# Antibody Fv binding to a bacterial DUF2283 domain-containing protein

Target sequence: MRLLYDEHGDVLDVFFTEHESEVAKAGYELRKGIVLYLTAKMLPAQLTLVNYHRLTQLPAIHFDELAAHSGQIRKKLLRVVSTPPLSAILRIDPKTNYGHIMSPALLDVCVA

Starting Fv, numbered sequentially along each chain: VH: EVQLVESGGGVVQPGRSLRLSCAASGFDFGYYNMHWVRQAPGKGLEWVAVIFLSRSRKYYADSVKGRFTISRDNSKSTLYLQMNNLRAEDTAVYYCARGKPPGPIFSPYQGHIFEYWGQGTLVTVSS VL: QSVLTQPPSVSAAPGQKVTISCSGSSSNIGDNYVSWYQQLPGTAPKLLIYDNNKRPSGIPDRFSGSKSGTSATLGITGLQTGDEADYYCGTADDSTERAVFGGGTKLTVL

Predicted starting complex, target first:
């Protein structure tokens, strides 16, 4: 897992593959400013978090775009977000679609 | 009200550089994919480049790859296009366009729907 | 040498109906949503149809879109002289992750 933080724009990118944008086939907005990119096999490629520090300070985040998905797409998205590596970053209740950002220390790993 | 205002166009010689700007207002700039689309005089639309919500995802048309660089400054709500090694065939009106972000029921490429356009800025490359 | 093929021009009288075709391939129109843009003389393009057949707010229902296989169609009924413009289809291409446009169709209202 590799991190890229744009301090000026407060945008965090998390890469789960060595071949970042070239392996991603689909992008799914989970809510405004949180986009999950997946491979053709529905494996995590990249996660983008806009206004990252603001997101980490919220006690609860409504993942309303994820909530609007149904059927097989929703089932697959929920599996991805509830398992590693995404479960280390996002914690989402599949019944309410509320959650939060798990690790304020992600940037400390990046800066080290 | 959504507004996009391009600037930085002009007349330049081949091989020179120009930097275009697009000032955005009326929306949360950092939450949208942003595009450049150009139109040569009397010709059709040609997509040039996209920058996604993060600066890490950028794509270019083959005709400009390696010469043009798209960038954004979310703190200034501004989109840029750095155009290096300009050629006569780069002569066009350059439009800034706002893409639609990916949504829950959409194709992953729906950010390529151009909801709003600027008025354009003319770039002329001639000797 | 547009990726998407449109007729270069169409014409019809006021009040009539016209259709504009857009032909592509499985990697673009086949797998992706199609949008349509209207460009009035001397102006920037405007989104007319998105997601194959949906209209943005403010676009009248006499404009319609459809998609079948690797082809898309823009329909315009009740033609008005103000509809005289260039019309472009657009979509994404899966193989390149790029936006692509048709070559444009000039509509003349006689």
């Amino acid at each position: 897992m590799r991190l890229l933080y744009d301090e000026h724009g407060d945008v965090l990118d998390v890469f789960f593959t060595e071949h970042e944008s070239e392996v991603a086939k689909a992008g799914y907005e989970l809510r405004k400013g949180i986009v999950l990119y997946l491979t053709a096999k529905m494996l995590p490629a990249q996660l983008t978090l806009v206004n990252y520090h603001r997101l980490t300070q919220l006690p609860a985040i409504h993942f309303d775009e994820l909530a609007a998905h149904s059927g097989q797409i929703r089932k697959k998205l929920l599996r991805v977000v509830s398992t590693p590596p995404l479960s280390a970053i996002l914690r989402i209740d599949p019944k309410t679609n509320y959650g939060h950002i798990m690790s304020p220390a992600l940037l400390d790993v990046c800066v080290a | 009200e959504v507004q996009l205002v391009e600037s930085g166009g002009g007349v330049v010689q081949p091989g020179r550089s120009l930097r275009l700007s697009c000032a955005a207002s009326g929306f949360d700039f950092g939450y949208y994919n942003m595009h450049w689309v150009r139109q040569a005089p009397g010709k059709g639309l040609e997509w040039v480049a996209v920058i996604f919500l993060s600066r890490s995802r950028k794509y270019y048309a083959d005709s400009v790859k390696g010469r043009f660089t798209i960038s954004r400054d979310n703190s200034k709500s501004t989109l840029y296009l750095q155009m290096n090694n300009l050629r006569a065939e780069d002569t066009a009106v350059y439009y800034c366009a706002r893409g639609k972000p990916p949504g829950p029921i959409f194709s992953p490429y729906q950010g390529h729907i151009f909801e709003y356009w600027g008025q354009g800025t003319l770039v002329t490359v001639s000797s | 040498q547009s990726v998407l093929t449109q007729p270069p021009s169409v014409s019809a009288a006021p009040g009539q109906k016209v259709t504009i075709s857009c032909s592509g391939s499985s990697s673009n129109i086949g797998d992706n949503y199609v949008s349509w843009y209207q460009q009035l003389p001397g102006t920037a393009p405007k989104l007319l149809i998105y997601d194959n057949n949906k209209r943005p707010s403010g676009i009248p229902d006499r404009f319609s879109g459809s998609k079948s296989g690797t082809s898309a169609t823009l329909g315009i009924t009740g033609l008005q002289t103000g509809d005289e413009a260039d019309y472009y289809c657009g979509t994404a291409d899966d193989s390149t992750e790029r936006a692509v446009f048709g070559g444009g169709t000039k509509l003349t209202v006689l």

All structures and effects here come from computer prediction, and none has been measured in the lab.

## Heavy-chain CDR-H2 and its neighbors

The first mutant combines heavy-chain L53G and Y59E, both in CDR-H2, and predicted affinity falls sharply against the starting design, which serves as the reference. L53 packs against target V50, while Y59 only grazes target S21. The mutant cannot be placed reliably on the target. Glycine removes a hydrophobic contact and loosens the backbone, a plausible cost, but the new glutamate may also contribute.

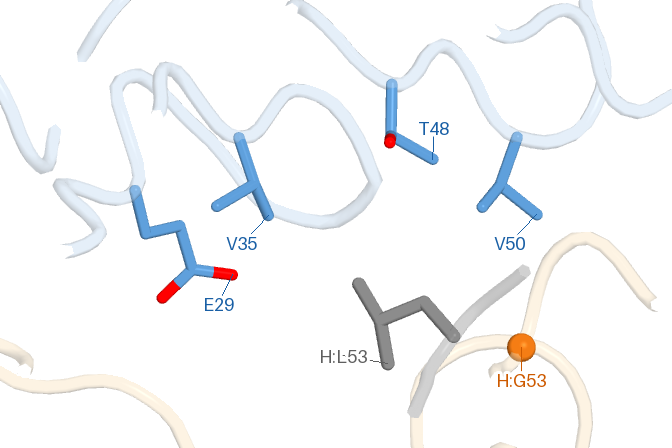
Heavy-chain L53G near target V35, T48 and V50, with the old side chain in gray, the new residue in orange and target residues in blue. The close-ups each come from a single predicted structure, whose polar contacts are dashed; the text follows the consensus of the predictions, so the two can differ.

Heavy-chain D28S in CDR-H1, paired with S54Y in CDR-H2, is predicted to be strongly deleterious. In the reference, D28 forms a salt bridge with target K32, and S54 hydrogen-bonds to target D13. The mutant has no dependable binding mode. Serine cannot supply the charge at position 28, and tyrosine may be too large to stand in for the compact hydroxyl at 54.

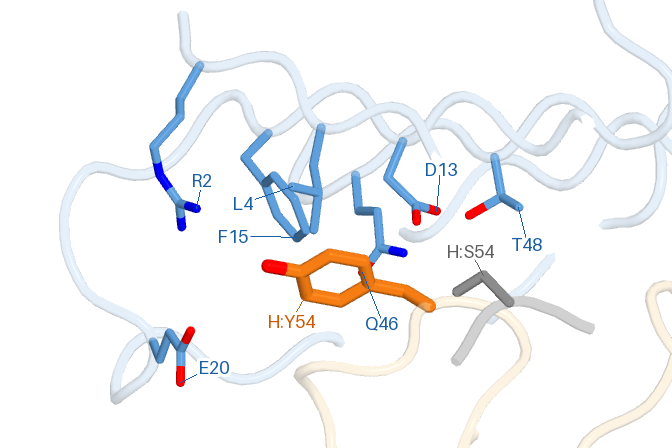
Heavy-chain S54Y with target L4, D13, F15, Q46 and T48.

With heavy-chain Y31R in CDR-H1 and R57Y in CDR-H2, computed binding goes far down. Y31 normally lies against target K32, G33 and V50 and hydrogen-bonds to N51. R57 rests on target S21, Y37 and Q46, hydrogen-bonding to the last. The mutant's placement is uncertain, so any explanation is tentative: arginine at 31 could bring a positive charge close to target K32, while a rigid ring at 57 may lack arginine's reach.

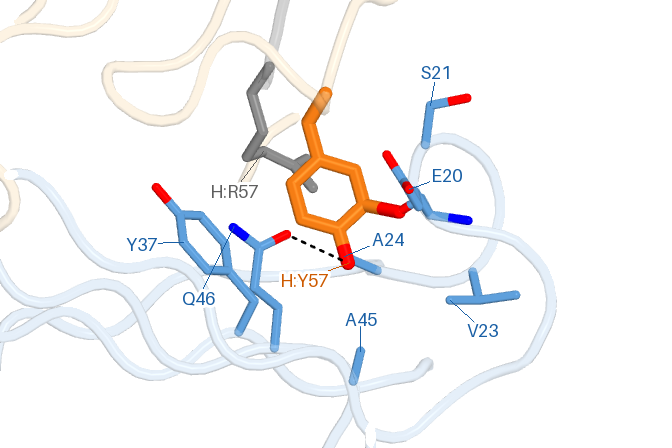
Heavy-chain R57Y with target S21, A24, Y37 and Q46.

The mutant carrying heavy-chain S54T and, in CDR-H3, I105V is far inferior by the score. S54 supplies a hydrogen bond to target D13, whereas I105 merely brushes target H69. Both mutations are conservative, yet no credible complex emerges. Threonine keeps the hydroxyl, but its added methyl group might crowd the site or turn that hydroxyl away.

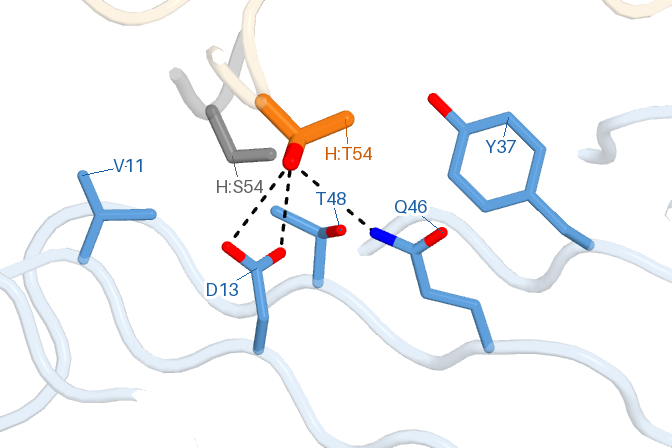
Heavy-chain S54T with target V11, D13, Q46 and T48.

Heavy-chain R57W together with P108Q in CDR-H3 is computed to be highly unfavorable. The mutations replace the arginine that bonds to target Q46 and a proline that packs on target A26, leaving the Fv without a well-defined position. This is the second aromatic at 57 to accompany a large loss, though neither is tested alone, and a polar glutamine may also be a poor match for the target's alanine.

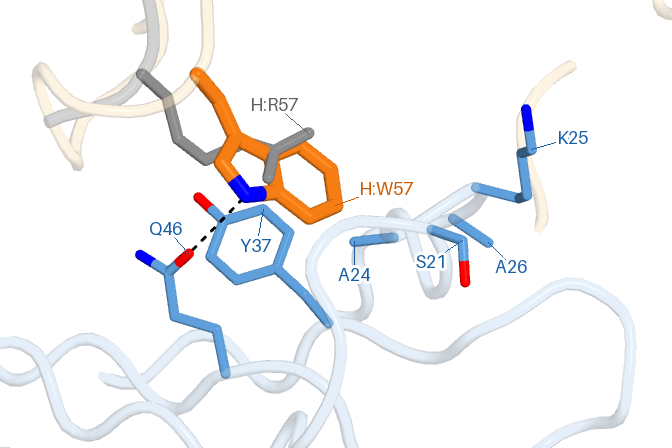
Heavy-chain R57W with target S21, A26, Y37 and Q46.

Pairing heavy-chain F52W with S54T makes predicted affinity fall steeply. In the reference, F52 packs against target Y37, and S54 bonds to target D13. The mutant yields no trustworthy pose. Two large losses now share S54T, which suggests that this site has little room to spare, although the bulkier tryptophan could be disruptive in its own right.

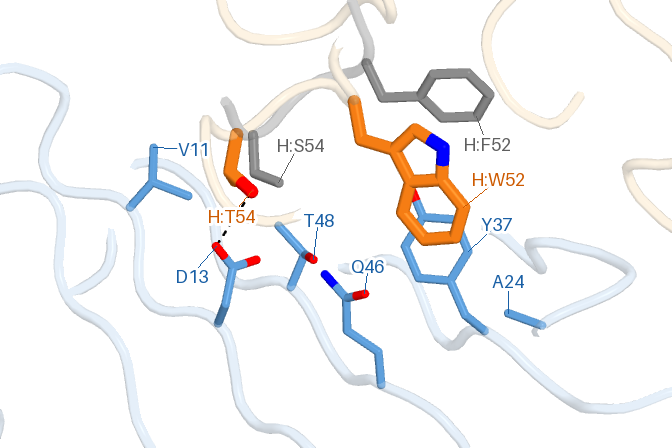
Heavy-chain S54T and F52W with target D13, Y37, Q46 and T48.

Heavy-chain R57K alone is predicted to be deleterious, though less severely, and the starting design remains the reference. Lysine keeps the packing on target Y37 and Q46 and the hydrogen bond to Q46, but no longer touches S21. In CDR-H3, P102 gains a contact with target V35, while P108 loses target A26. Positive charge alone appears insufficient at 57, where arginine's longer, flat-ended side chain probably covers the surface better.

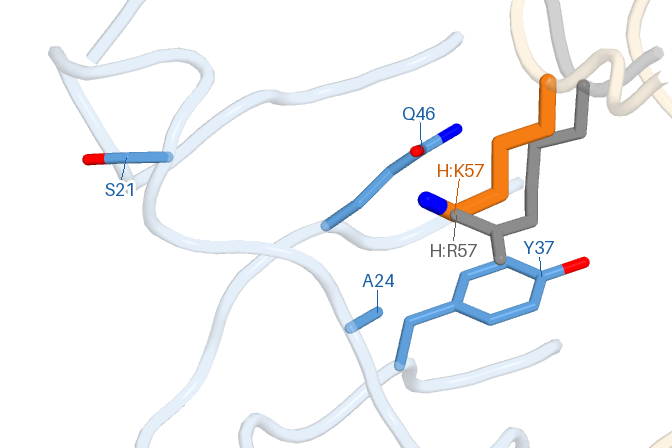
Heavy-chain R57K with target S21, A24, Y37 and Q46.

## CDR-H3 and the surrounding loops

Heavy-chain Y109L, in CDR-H3, is computed to be favorable and becomes the reference. The tyrosine makes only a glancing contact with target K25, and the leucine has no consistent target partner. Direct contacts do not explain the gain. The smaller side chain may let the loop settle differently, since heavy-chain P104 and P108 no longer touch the target steadily in this model.

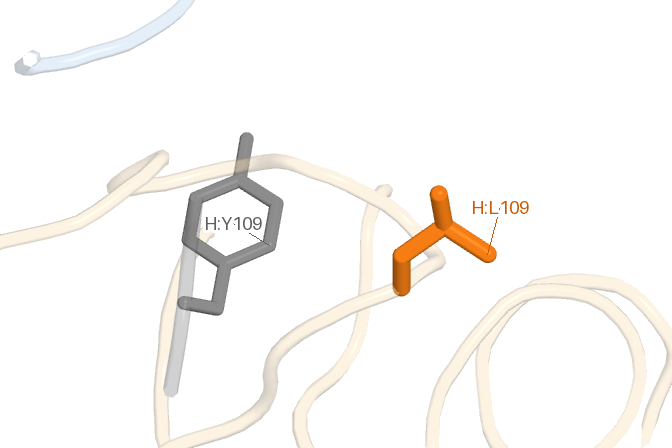
Heavy-chain Y109L, with the old binder superimposed on the new pose and no target residue close enough to be drawn.

On the Y109L background, heavy-chain G30Y in CDR-H1 and P104T in CDR-H3 send computed binding down by a wide margin. G30 only skims target V50, and P104 has no lasting contact in this reference. The mutant's pose is unreliable, and lost contacts offer little explanation. Glycine and proline both have unusual backbone preferences, so either replacement could distort its loop.

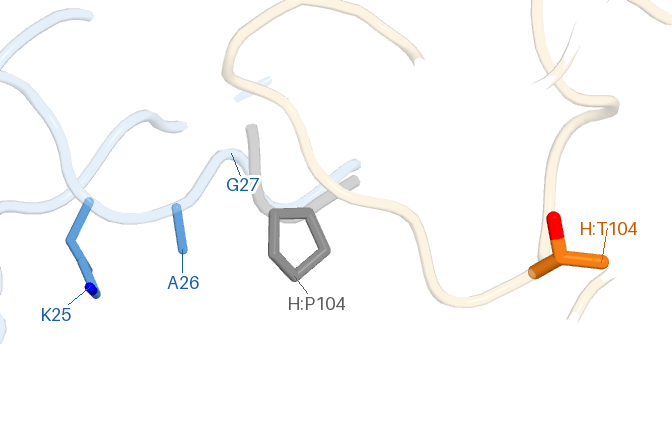
Heavy-chain P104T, superimposed on the earlier design's pose, with target K25, A26 and G27.

Heavy-chain S56G in CDR-H2 plus F106E in CDR-H3 is much inferior to the reference by the score. S56 hydrogen-bonds to target D13 and Q46 and packs against F15, while F106 does not regularly meet the target. The prediction cannot settle on a complex for the mutant. Glycine removes a well-connected hydroxyl, and exchanging a hydrophobic ring for a charge may separately unsettle CDR-H3.

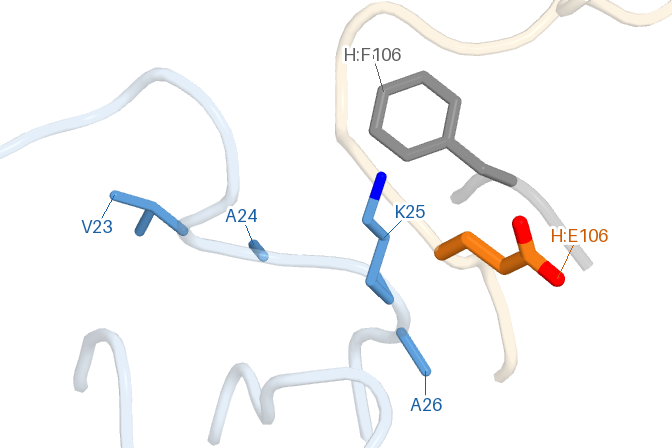
Heavy-chain F106E with target V23, A24, K25 and A26.

For heavy-chain P102E and G103L, adjacent in CDR-H3, predicted affinity falls a long way. P102 packs on target E29 and V35, but the glutamate barely reaches target E29 and E65. Position 103 makes no stable contact before or after. In CDR-H2, F52 gains packing on target Y37, and S54 picks up target Q46 and T48, without offsetting the loss. An acid near two target acids is a likely liability, and leucine may also block a backbone shape that glycine allows.

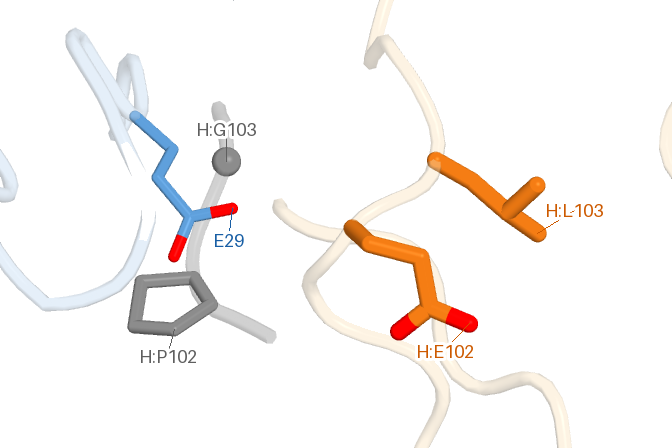
Heavy-chain P102E and G103L beside target E29, with the old binder superimposed on the new pose.

Heavy-chain P108I with light-chain A92G, in CDR-L3, is predicted to be beneficial, and both join Y109L in the reference. P108 has no steady contact beforehand, whereas isoleucine packs against target A24, A26 and Y37. Its branched hydrocarbon suits that patch of methyl groups and an aromatic ring. Light-chain position 92 stays without a consistent target contact, but an indirect contribution cannot be excluded.

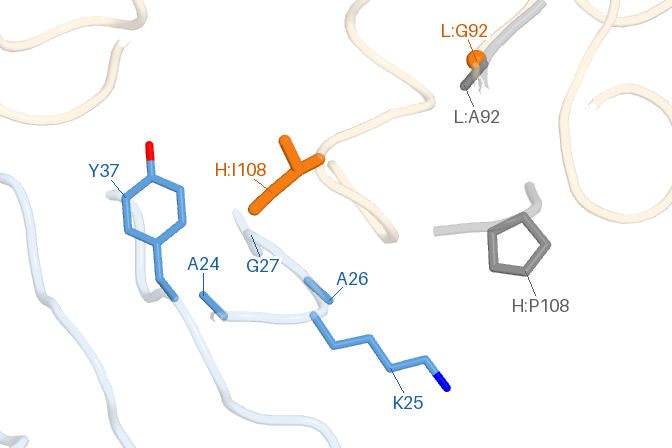
Heavy-chain P108I and light-chain A92G, with the old binder superimposed on the new pose and target A24, A26 and Y37 among the residues drawn.

## Loop contacts along the target's strands

With heavy-chain L53I in CDR-H2, computed binding goes down and the reference is unchanged. Leucine packs on target V50, and isoleucine extends this to V35 and T48. Neighboring S54 gains a hydrogen bond to target Q46 and packing on T48, but S56 loses its bond to target D13. Branching closer to the backbone may shift the loop, trading a useful polar interaction for less valuable contacts.

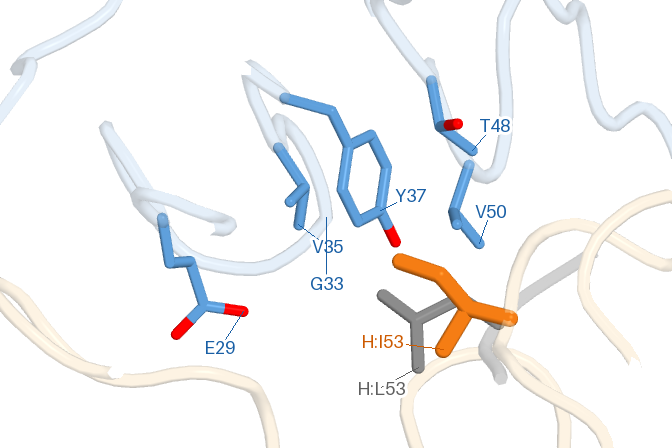
Heavy-chain L53I with target V35, Y37, T48 and V50.

Heavy-chain P102L and I105F, both in CDR-H3, are superior by the score and are carried forward. In this reference, P102 only grazes target E29, and I105 only grazes target Y28. Leucine now packs on E29 and V35, and phenylalanine on A26 and Y28. Heavy-chain G103 and F106 gain backbone-to-backbone hydrogen bonds with target E29 and G27, respectively. F106 also packs on target Y37, while I108 leaves target A26. The larger hydrophobic side chains seem to seat the loop along the target strand, though their individual effects are not separated.

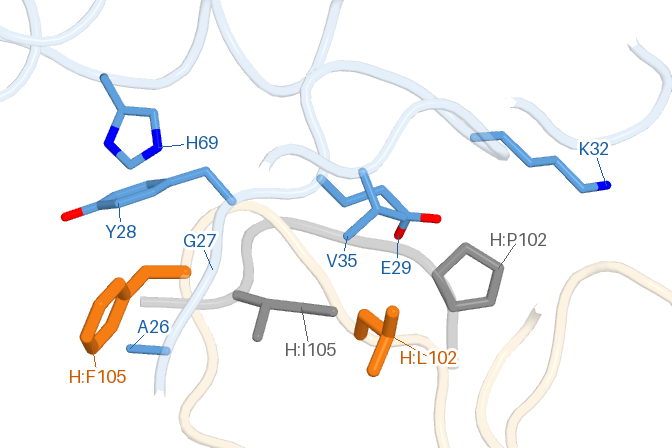
Heavy-chain I105F and P102L with target A26, Y28, E29 and V35.

## The interface as a whole

The best design carries heavy-chain P102L, I105F, P108I and Y109L with light-chain A92G. Its interface is modelled with confidence, and its predicted affinity rises far above that of the starting Fv.

Final sequence: VH: EVQLVESGGGVVQPGRSLRLSCAASGFDFGYYNMHWVRQAPGKGLEWVAVIFLSRSRKYYADSVKGRFTISRDNSKSTLYLQMNNLRAEDTAVYYCARGKPLGPFFSILQGHIFEYWGQGTLVTVSS VL: QSVLTQPPSVSAAPGQKVTISCSGSSSNIGDNYVSWYQQLPGTAPKLLIYDNNKRPSGIPDRFSGSKSGTSATLGITGLQTGDEADYYCGTGDDSTERAVFGGGTKLTVL

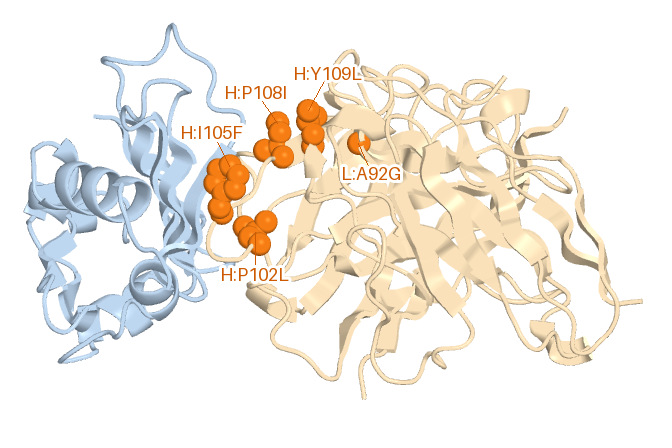
The final complex, with the target in pale blue, the binder in pale orange and side chains that differ from the start as orange spheres.

The predictions favor keeping heavy-chain CDR-H1 and CDR-H2 as they start. Acidic D28 pairs with target K32, aromatic Y31 covers target K32, G33 and V50, and L53 packs on V50. The small hydroxyl side chains at 54 and 56 bond to target D13, R55 rests on target D6, and R57 engages target A24, Y37 and Q46. Single mutations support leucine over isoleucine at 53 and arginine over lysine at 57. The other preferences here rest on modelled contacts and double mutants.

In CDR-H3, the predictions favor hydrophobic L102, F105, F106 and I108 along target K25 to E29 and nearby V35 and Y37, with leucine rather than tyrosine at 109. G103, F106 and I108 pair with the target backbone, P104 meets target E65 and H69, and light-chain E97 forms a salt bridge with target K25.

The paired mutations argue, less conclusively, for avoiding extra bulk at heavy-chain 54, aromatics at 57, acids at 102 or 106, and glycine at 53 or 56, as well as for leaving the backbone-shaping G30, G103 and P104 in place.